Tuning a minibinder against a lumazine-binding protein

The starting design is a helical minibinder of 90 residues, modelled with its first two helices and its C-terminal tail against a lumazine-binding protein from Sandaracinus amylolyticus.

Target sequence: MDDHDTIRDLVETYFDGLFHGDTNRLRHTFHAGARLTGVVRGARSERGFDEYLAVVANRRSPESLGEARAMRITAVEIIGDVAVVRTRVAMLGFDYVDVLSLARHEGRWSIVHKLFTHVGS

Starting design: DSEYVIGLVVYSARLAGMSYEDALELKEKLKQAAEKLAEKGELSEENIVAAAIKLMKEVFGMTDEQIEEFKRQYAEMRKNDKAPSDLLEN

The predicted pose of the binder on its target:
């Protein structure tokens, strides 16, 4: 499987983690030291990965509320051992765009940073 | 910000028992209502929520009990909006 297929599979696992509220799947896709940054309505927030997992664990999942899985990759760019993936995710009342930064460390791809915002739907 | 208020309304309506399909329609109707309110200079959180409650009753057939649950959920989310990352993050 080439890097493009590996990265797409990784991001699809991230979407499954979001949809199911599955922190174990999310843990398999992110680097443990990853950071998450949101810029929404002119406000900036930042949290570490463990704090993010607590957010996911403490809310109702889209699946539990009967939502359709409305999540897709919109762009992938691979630059050697780093990659950028853009996503579109509609869940829990909002539309999101992710800009995911990925890195390959010791032969393994992971998300090292998630930058997100809301978009108009 | 009307997009943010609409998102909270839709999420609260889902927690109050509105179906996913109805919530998608509510979201679209609220966007249209917000545009009309803005054209009149009447855009506000209060007016968006009032429009939502009217739609819940008149279009989506929600019971008074469900609407009270919506109000409770919405109020709770507005309190938690002091830490918006919990409500704003996928």
């Amino acid at each position: 499987m080439d890097d493009h297929d590996t990265i797409r599979d990784l991001v699809e696992t991230y979407f499954d983690g979001l949809f199911h509220g599955d922190t174990n799947r999310l843990r398999h896709t992110f680097h443990a030291g990853a950071r998450l940054t949101g810029v929404v309505r002119g406000a900036r927030s930042e949290r570490g990965f463990d704090e993010y997992l607590a957010v996911v664990a403490n809310r109702r999942s889209p699946e539990s509320l009967g939502e359709a899985r409305a999540m897709r990759i919109t762009a992938v760019e691979i630059i050697g051992d780093v990659a950028v993936v853009r996503t579109r995710v509609a869940m829990l009342g909002f539309d999101y765009v992710d800009v995911l930064s990925l890195a390959r460390h010791e032969g393994r791809w992971s998300i090292v940073h998630k930058l997100f915002t809301h978009v108009g739907s | 910000d009307s997009e943010y208020v609409i998102g909270l309304v839709v999420y609260s309506a889902r927690l109050a028992g509105m179906s996913y399909e109805d919530a998608l329609e509510l979201k679209e109707k609220l966007k249209q209502a917000a545009e009309k309110l803005a054209e009149k200079g009447e855009l506000s959180e209060e007016n968006i929520v009032a429009a939502a409650i009217k739609l819940m009753k008149e279009v989506f057939g929600m019971t008074d009990e469900q609407i009270e649950e919506f109000k409770r959920q919405y109020a709770e989310m507005r309190k938690n909006d002091k830490a918006p990352s919990d409500l704003l993050e996928n």

The binder's first helix lays Tyr4, Leu8 and Tyr11 across target Arg41, Phe94 and Leu92, while its second helix reaches target Glu67 and Asp95. At the tail, binder Leu88 rests in a largely hydrophobic patch, and Glu89 and Asn90 make polar contacts among the target's aromatic and charged side chains.

Nothing here is measured: the structures are predictions, and every effect on binding is a computed judgment of the modelled interface. Each trial mutates the best design so far, and only improvements are carried forward.

Binder Glu89 forms a salt bridge with target Arg47, lies against target Tyr52 and Phe116, and hydrogen-bonds through its backbone to target Arg59. Would Glu89Asp be preferred? No, the starting design is predicted to bind far better. The variant cannot be placed reliably on the target. Aspartate keeps the charge but is one carbon shorter, which suggests that reach matters here.

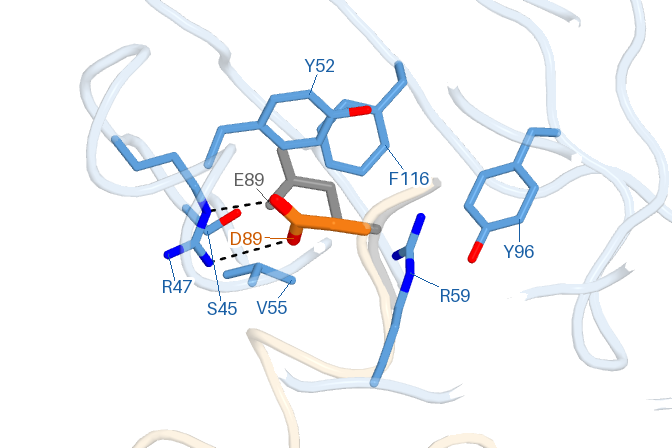
Glu89Asp, with the old side chain in gray, the new one in orange, and target residues including Arg47, Tyr52 and Phe116 in blue. Dashes in these pictures mark polar contacts in a single prediction; some don't hold up in repeat predictions, and the text doesn't count them.

Binder Asp1 rests against target Arg41. Does binding go down after Asp1Ser? Yes, predicted binding falls, and the binder's position becomes uncertain. Serine removes a negative charge beside an arginine, so a lost electrostatic attraction is a plausible cause.

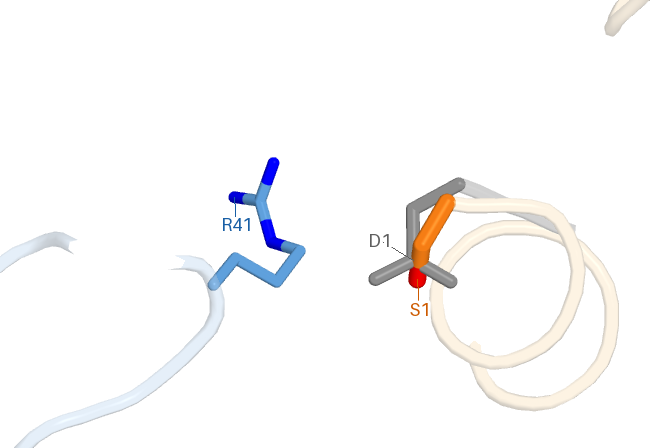
Asp1Ser beside target Arg41, with the variant laid onto the earlier design's pose.

Binder Leu8 and Leu88 both touch target Phe94, and Leu88 also meets target Val40 and His118. Is Leu8Ile + Leu88Ala likely to make the binder stickier? No, it is predicted to be less sticky, with no dependable binding geometry. Alanine probably leaves the hydrophobic patch underfilled, although the reshaped side chain at position 8 may share the blame.

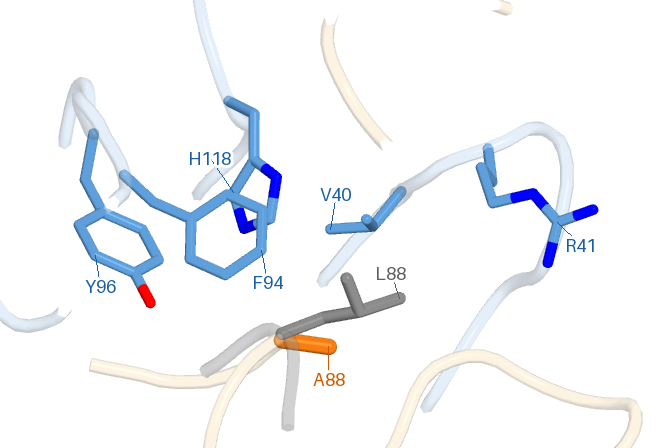
Leu88Ala among target Val40, Phe94 and His118.

Asp1Tyr + Gly7Ser replaces the aspartate beside target Arg41 and a glycine that grazes target Gly93 and Phe94. Would this variant engage the target better? No, the prediction favors the starting design by a wide margin. No clear complex emerges. The lost charge could again be responsible, as could crowding where glycine had no side chain.

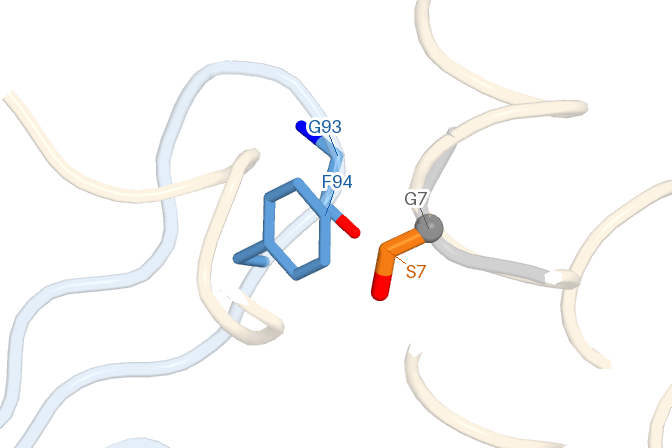
Gly7Ser near target Gly93 and Phe94, with the variant overlaid on the earlier design's pose.

Binder Tyr20 lies against Glu67 and Ala68 in a target loop. Does binding weaken with Tyr20Leu? Yes, computed binding drops sharply, leaving no trustworthy picture of the new contacts. Leucine is hydrophobic too, but it may be unable to cover the loop as a broad, flat ring does.

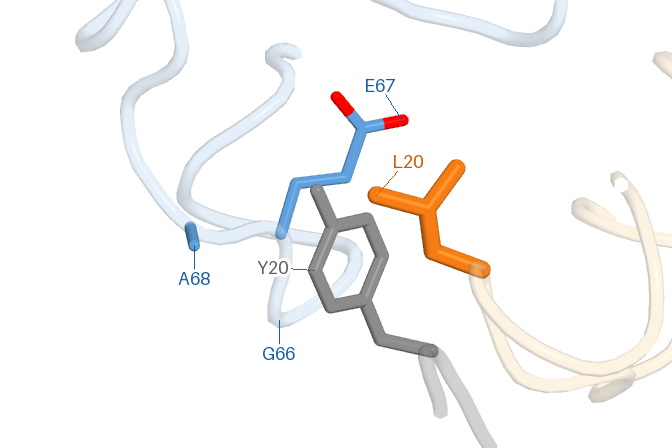
Tyr20Leu beside target Gly66, Glu67 and Ala68.

Is Glu89Leu, which replaces the binder glutamate bridging to target Arg47, likely to tighten the grip? No, the expected grip is weaker, and the binder finds no settled position. Leucine might suit the nearby aromatic rings, but it cannot form a salt bridge. Taken with the aspartate result, this suggests the site needs both charge and length.

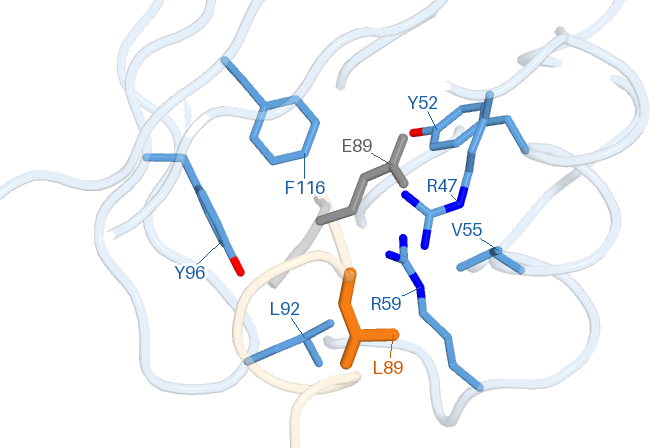
Glu89Leu among target Arg47, Tyr52, Arg59 and Phe116.

Binder Leu15 only brushes target Arg60 and Leu65. Would Leu15Ile be the better partner? No, the starting design is predicted to bind better, and the variant's placement is unclear. Such light contacts hardly explain the loss, though isoleucine branches close to the backbone and may sit less comfortably in a helix.

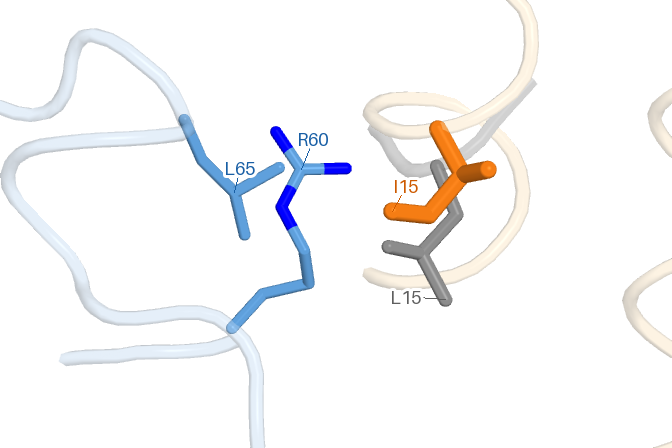
Leu15Ile near target Arg60 and Leu65.

Binder Tyr11 leans on target Leu92, and binder Ser85 hydrogen-bonds to target Arg47. Does binding fall after Tyr11Ile + Ser85Gln? Yes, it falls in the prediction, which offers no reliable arrangement of the pair. Isoleucine offers less surface than tyrosine and glutamine may be too long for serine's hydrogen bond, but their effects cannot be separated.

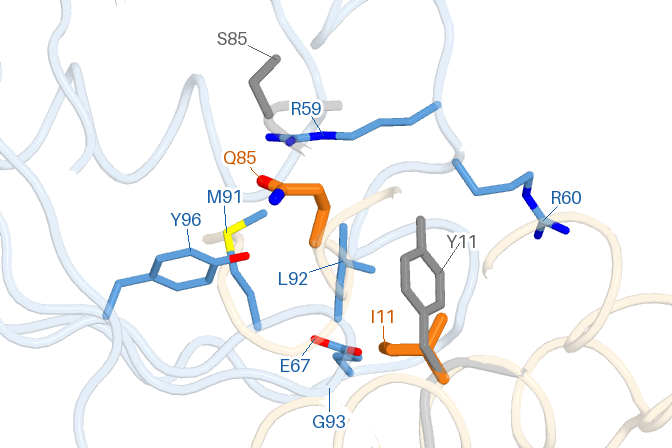
Tyr11Ile + Ser85Gln laid onto the earlier design's pose, with target residues including Arg59, Glu67 and Leu92.

Tyr4Val + Ser85Thr changes a ring that touches target Arg41 and Phe94, along with the serine bonded to target Arg47. Is the result likely to be stickier? No, it is predicted to be far less sticky. Its contacts are uncertain. Threonine keeps a hydroxyl, making the lost ring a tempting explanation, but both new residues are also mediocre helix formers.

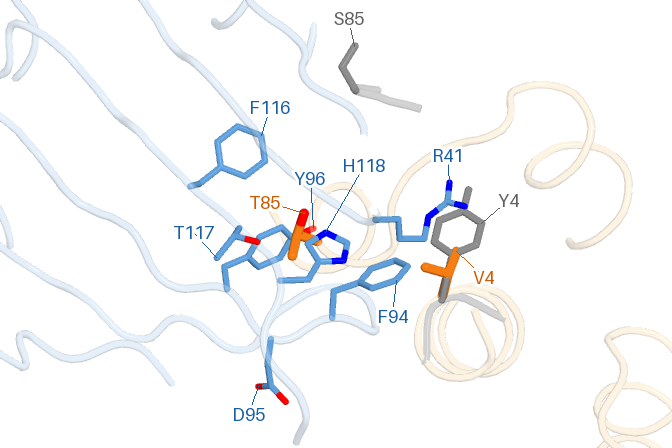
Tyr4Val + Ser85Thr overlaid on the earlier design's pose, with target residues including Arg41, Phe94 and His118.

Binder Tyr20 covers target Glu67 and Ala68, while binder Leu87 makes glancing contact with target Phe94 and Tyr96. Would Tyr20Gln + Leu87Phe be preferred? No, modelled binding is far worse, with no well-defined complex. That fits a need for the ring at position 20, although the bulkier residue at 87 could contribute.

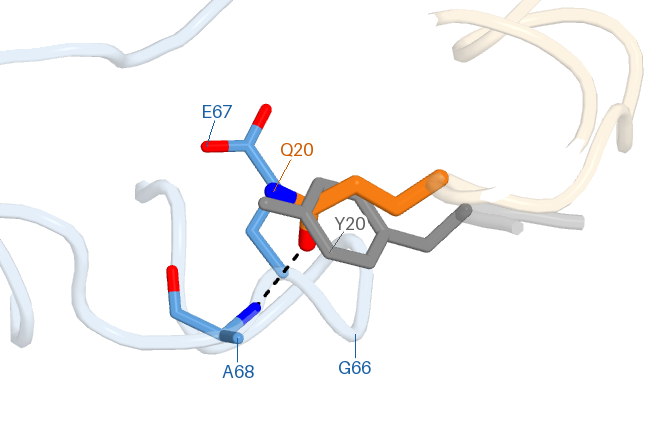
Tyr20Gln beside target Gly66, Glu67 and Ala68.

Binder Lys27 makes a salt bridge with target Asp95 and a hydrogen bond to target Ser121. Does binding decline with Lys27Tyr + Leu87Phe, which also enlarges the leucine near target Phe94? Yes, it is predicted to decline, and the docking becomes ambiguous. Losing the positive charge is a reasonable explanation, but neither mutation is tested alone.

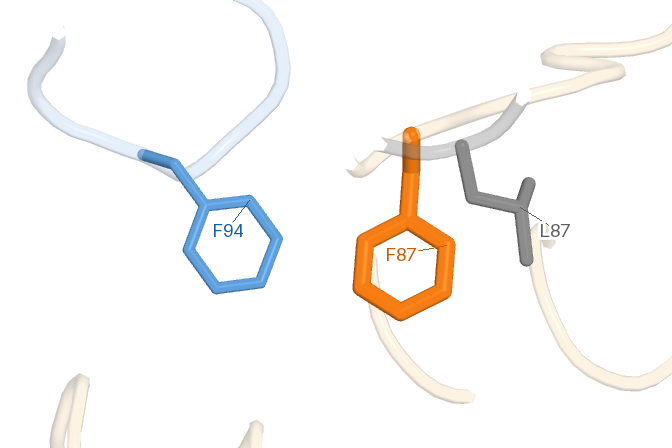
Leu87Phe next to target Phe94.

Binder Pro84 has no lasting contact with the target. Binder Asn90 touches target Met91 and Tyr96 and hydrogen-bonds to target Tyr52, Asp98 and Lys114. Is Pro84Phe + Asn90Thr likely to make the binder stickier? Yes, it is predicted to be far stickier, and it becomes the best design so far.

Phe84 now lies against target Arg41. Thr90 keeps asparagine's hydrogen-bond partners, adds a backbone bond to target Arg59, and nestles against target Val89 and Tyr96. Elsewhere, binder Tyr4 and Leu8 leave target Phe94, Tyr4 gains target Val40 and the backbone of target Arg41, and binder Arg78 comes near that same positively charged arginine. The new ring and threonine's methyl group may both improve the fit.

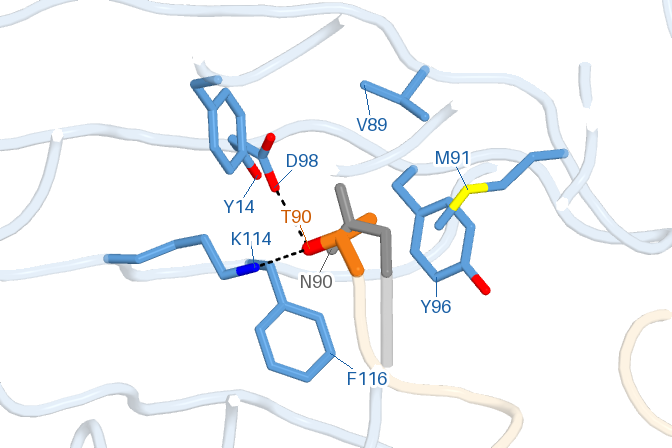
Asn90Thr among target Val89, Met91, Tyr96, Asp98 and Lys114.

In this design, binder Arg14 hydrogen-bonds to the backbone of target Leu65. Would Arg14Asn engage the target better? No, the best design so far is predicted to bind far better. The variant has no convincing placement, and asparagine is probably too short to reach this stretch of the target.

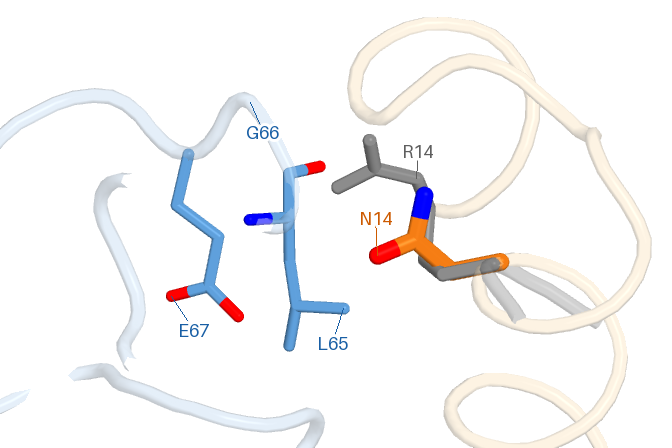
Arg14Asn near target Leu65, Gly66 and Glu67.

Thr90Asn restores the original residue where threonine meets target Val89 and Tyr96, leaving binder Phe84 in place. Does binding go down? Yes, computed binding goes down. Asparagine still bonds to target Tyr52, Asp98 and Lys114 and touches target Phe116, but it loses target Val89 and the backbone bond to target Arg59. This isolates a benefit from threonine, probably its compact pairing of a hydroxyl with a methyl group.

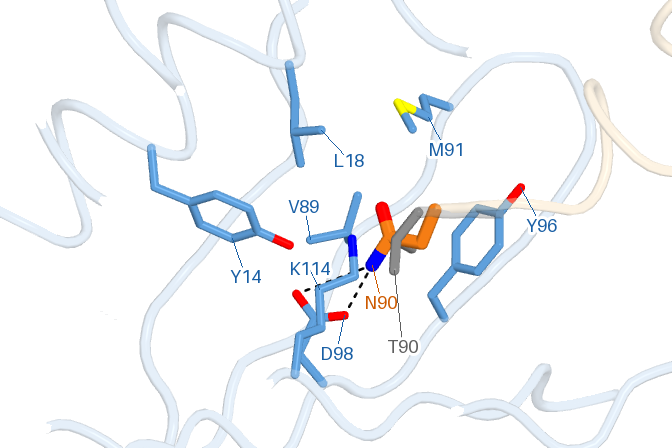
Thr90Asn among target Val89, Tyr96, Asp98 and Lys114.

Is Arg14Gln, which replaces the arginine bonded to the backbone of target Leu65, likely to strengthen the hold? Yes, the predicted hold is stronger, and the mutation is kept. Gln14 rests on target Leu65 and hydrogen-bonds to target Glu67, while binder Tyr20 gains contact with target Gly66. Glutamine is one carbon longer than asparagine, so suitable reach seems to matter more here than positive charge.

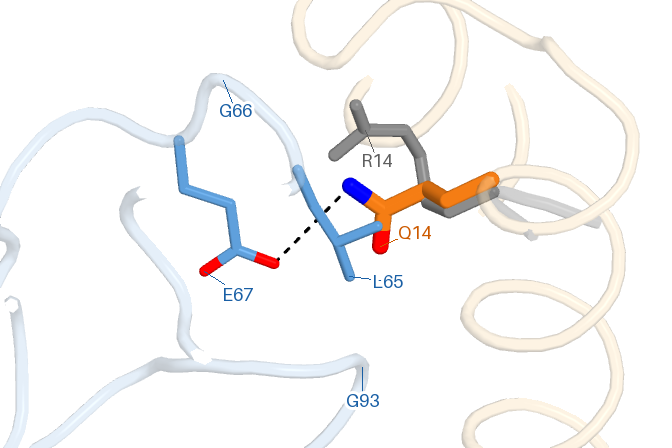
Arg14Gln with target Leu65, Gly66, Glu67 and Gly93.

Neither Glu35 nor Arg78 of the binder touches the target consistently. Would Glu35Gln + Arg78Met be preferred? Yes, it is predicted to bind better, and both mutations carry forward. The new residues make no steady contact either, though binder Thr90 gains target Met91. Direct contacts do not explain the result. Removing a positive charge seen earlier near target Arg41 might help, but neither mutation can be credited alone.

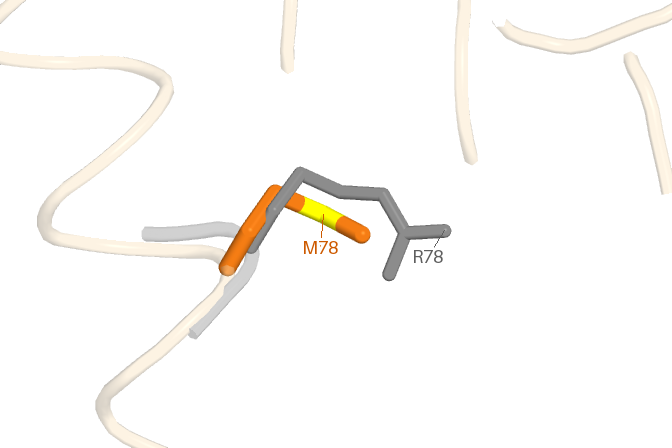
Arg78Met, with no target residue close enough to be drawn.

Binder Lys27 now pairs with target Asp95 and hydrogen-bonds to the backbone of target Gly93. Does binding drop after Lys27Glu? Yes, predicted binding drops steeply. Glu27 has no stable contact with the target, and binder Val10, Leu87 and Leu88 lose their packing against target Gly93, Leu92 and His118, respectively. New contacts elsewhere do not compensate. Reversing the charge probably turns attraction to the aspartate into repulsion.

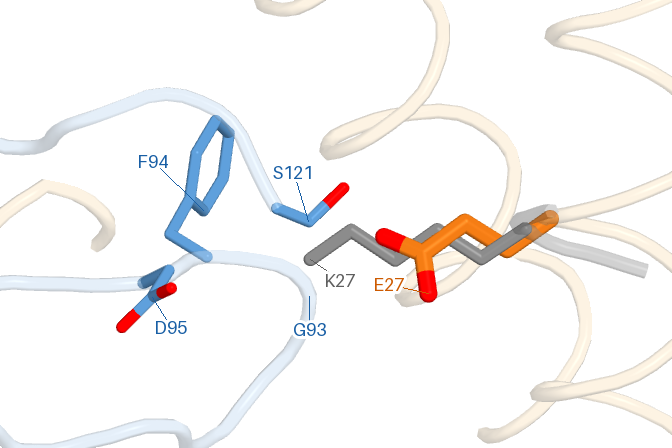
Lys27Glu with target Gly93, Phe94, Asp95 and Ser121.

Binder Lys31 touches target Ser121, and binder Leu88 sits among target Val40, Phe94 and His118. Is Lys31Tyr + Leu88Trp likely to be stickier? No, it is expected to be less sticky. Tyr31 still meets the serine, but Trp88 trades target Phe94 for target Arg41. Binder Gln14 and Leu87 lose packing, and binder Glu89 rearranges its contacts, gaining a salt bridge to target Lys114. Tryptophan may be too large for the patch, though Tyr31 could also play a part.

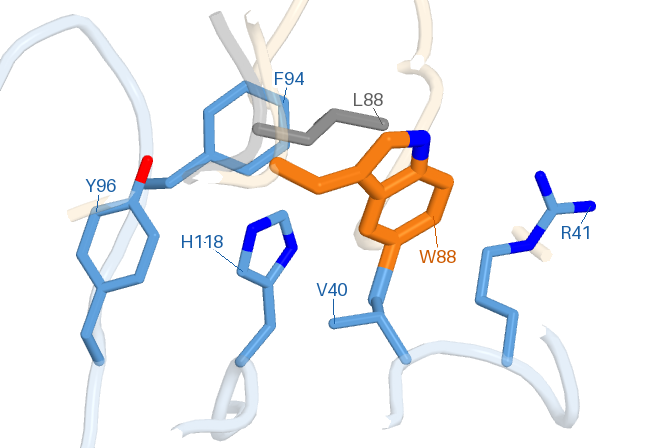
Leu88Trp among target Val40, Arg41, Phe94 and His118.

Binder Glu3 skims target Phe94 and Gly120, while binder Lys27 holds target Gly93 and Asp95. Does binding weaken after Glu3Asn + Lys27Asn? Yes, modelled binding weakens greatly. Asn3 keeps the same faint contacts, but Asn27 no longer engages the target, and binder Thr90 loses target Met91. The missing salt bridge is the likeliest cause, in line with the other replacements of Lys27, although an effect from position 3 cannot be excluded.

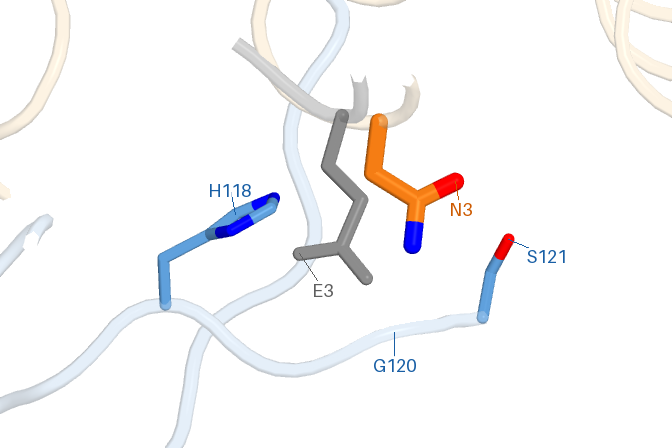
Glu3Asn near target His118, Gly120 and Ser121.

The best design overall carries Arg14Gln + Glu35Gln + Arg78Met + Pro84Phe + Asn90Thr. It is predicted to bind far better than the starting design, and its interface is modelled with confidence.

Final design: DSEYVIGLVVYSAQLAGMSYEDALELKEKLKQAAQKLAEKGELSEENIVAAAIKLMKEVFGMTDEQIEEFKRQYAEMMKNDKAFSDLLET

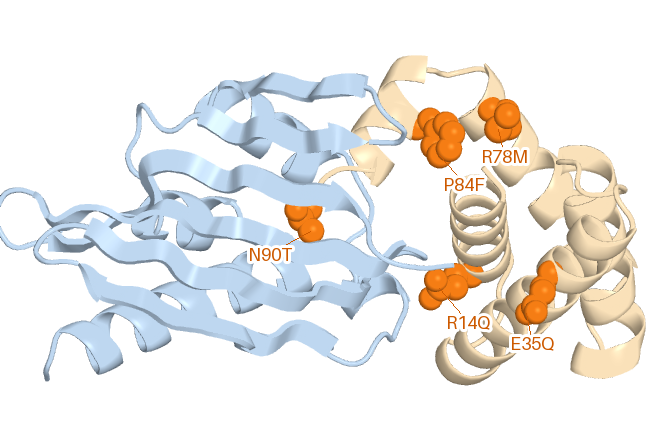
The whole final complex, with the target in pale blue, the binder in pale orange, and side chains that differ from the start as orange spheres.

For this target, the predictions favor a closely fitted binder tail. Position 88 appears to want a medium-sized hydrophobic side chain, with leucine fitting against target Val40, Phe94 and His118. Position 89 favors glutamate, which joins binder Asp86 in pairing with target Arg47. Position 90 favors threonine over asparagine, combining hydrogen bonds to target Asp98 and Lys114 with packing against target Val89 and Tyr96.

Away from the tail, the predictions favor aspartate at position 1 beside target Arg41, glutamine at 14 and tyrosine at 20 along target Leu65 to Ala68, leucine at 15, and lysine at 27 facing target Asp95. Binder Tyr4, Tyr11, Gln35, Met78, Phe84 and Leu87 also seem worth keeping, although the evidence for them comes from paired mutations.

The predictions discourage removing or reversing the charges in those salt bridges, trading interface tyrosines for smaller side chains, and probably going much smaller or larger at position 88. Even conservative swaps need care: at positions 14 and 89, a side chain just one carbon shorter than the favored one is predicted to bind far worse.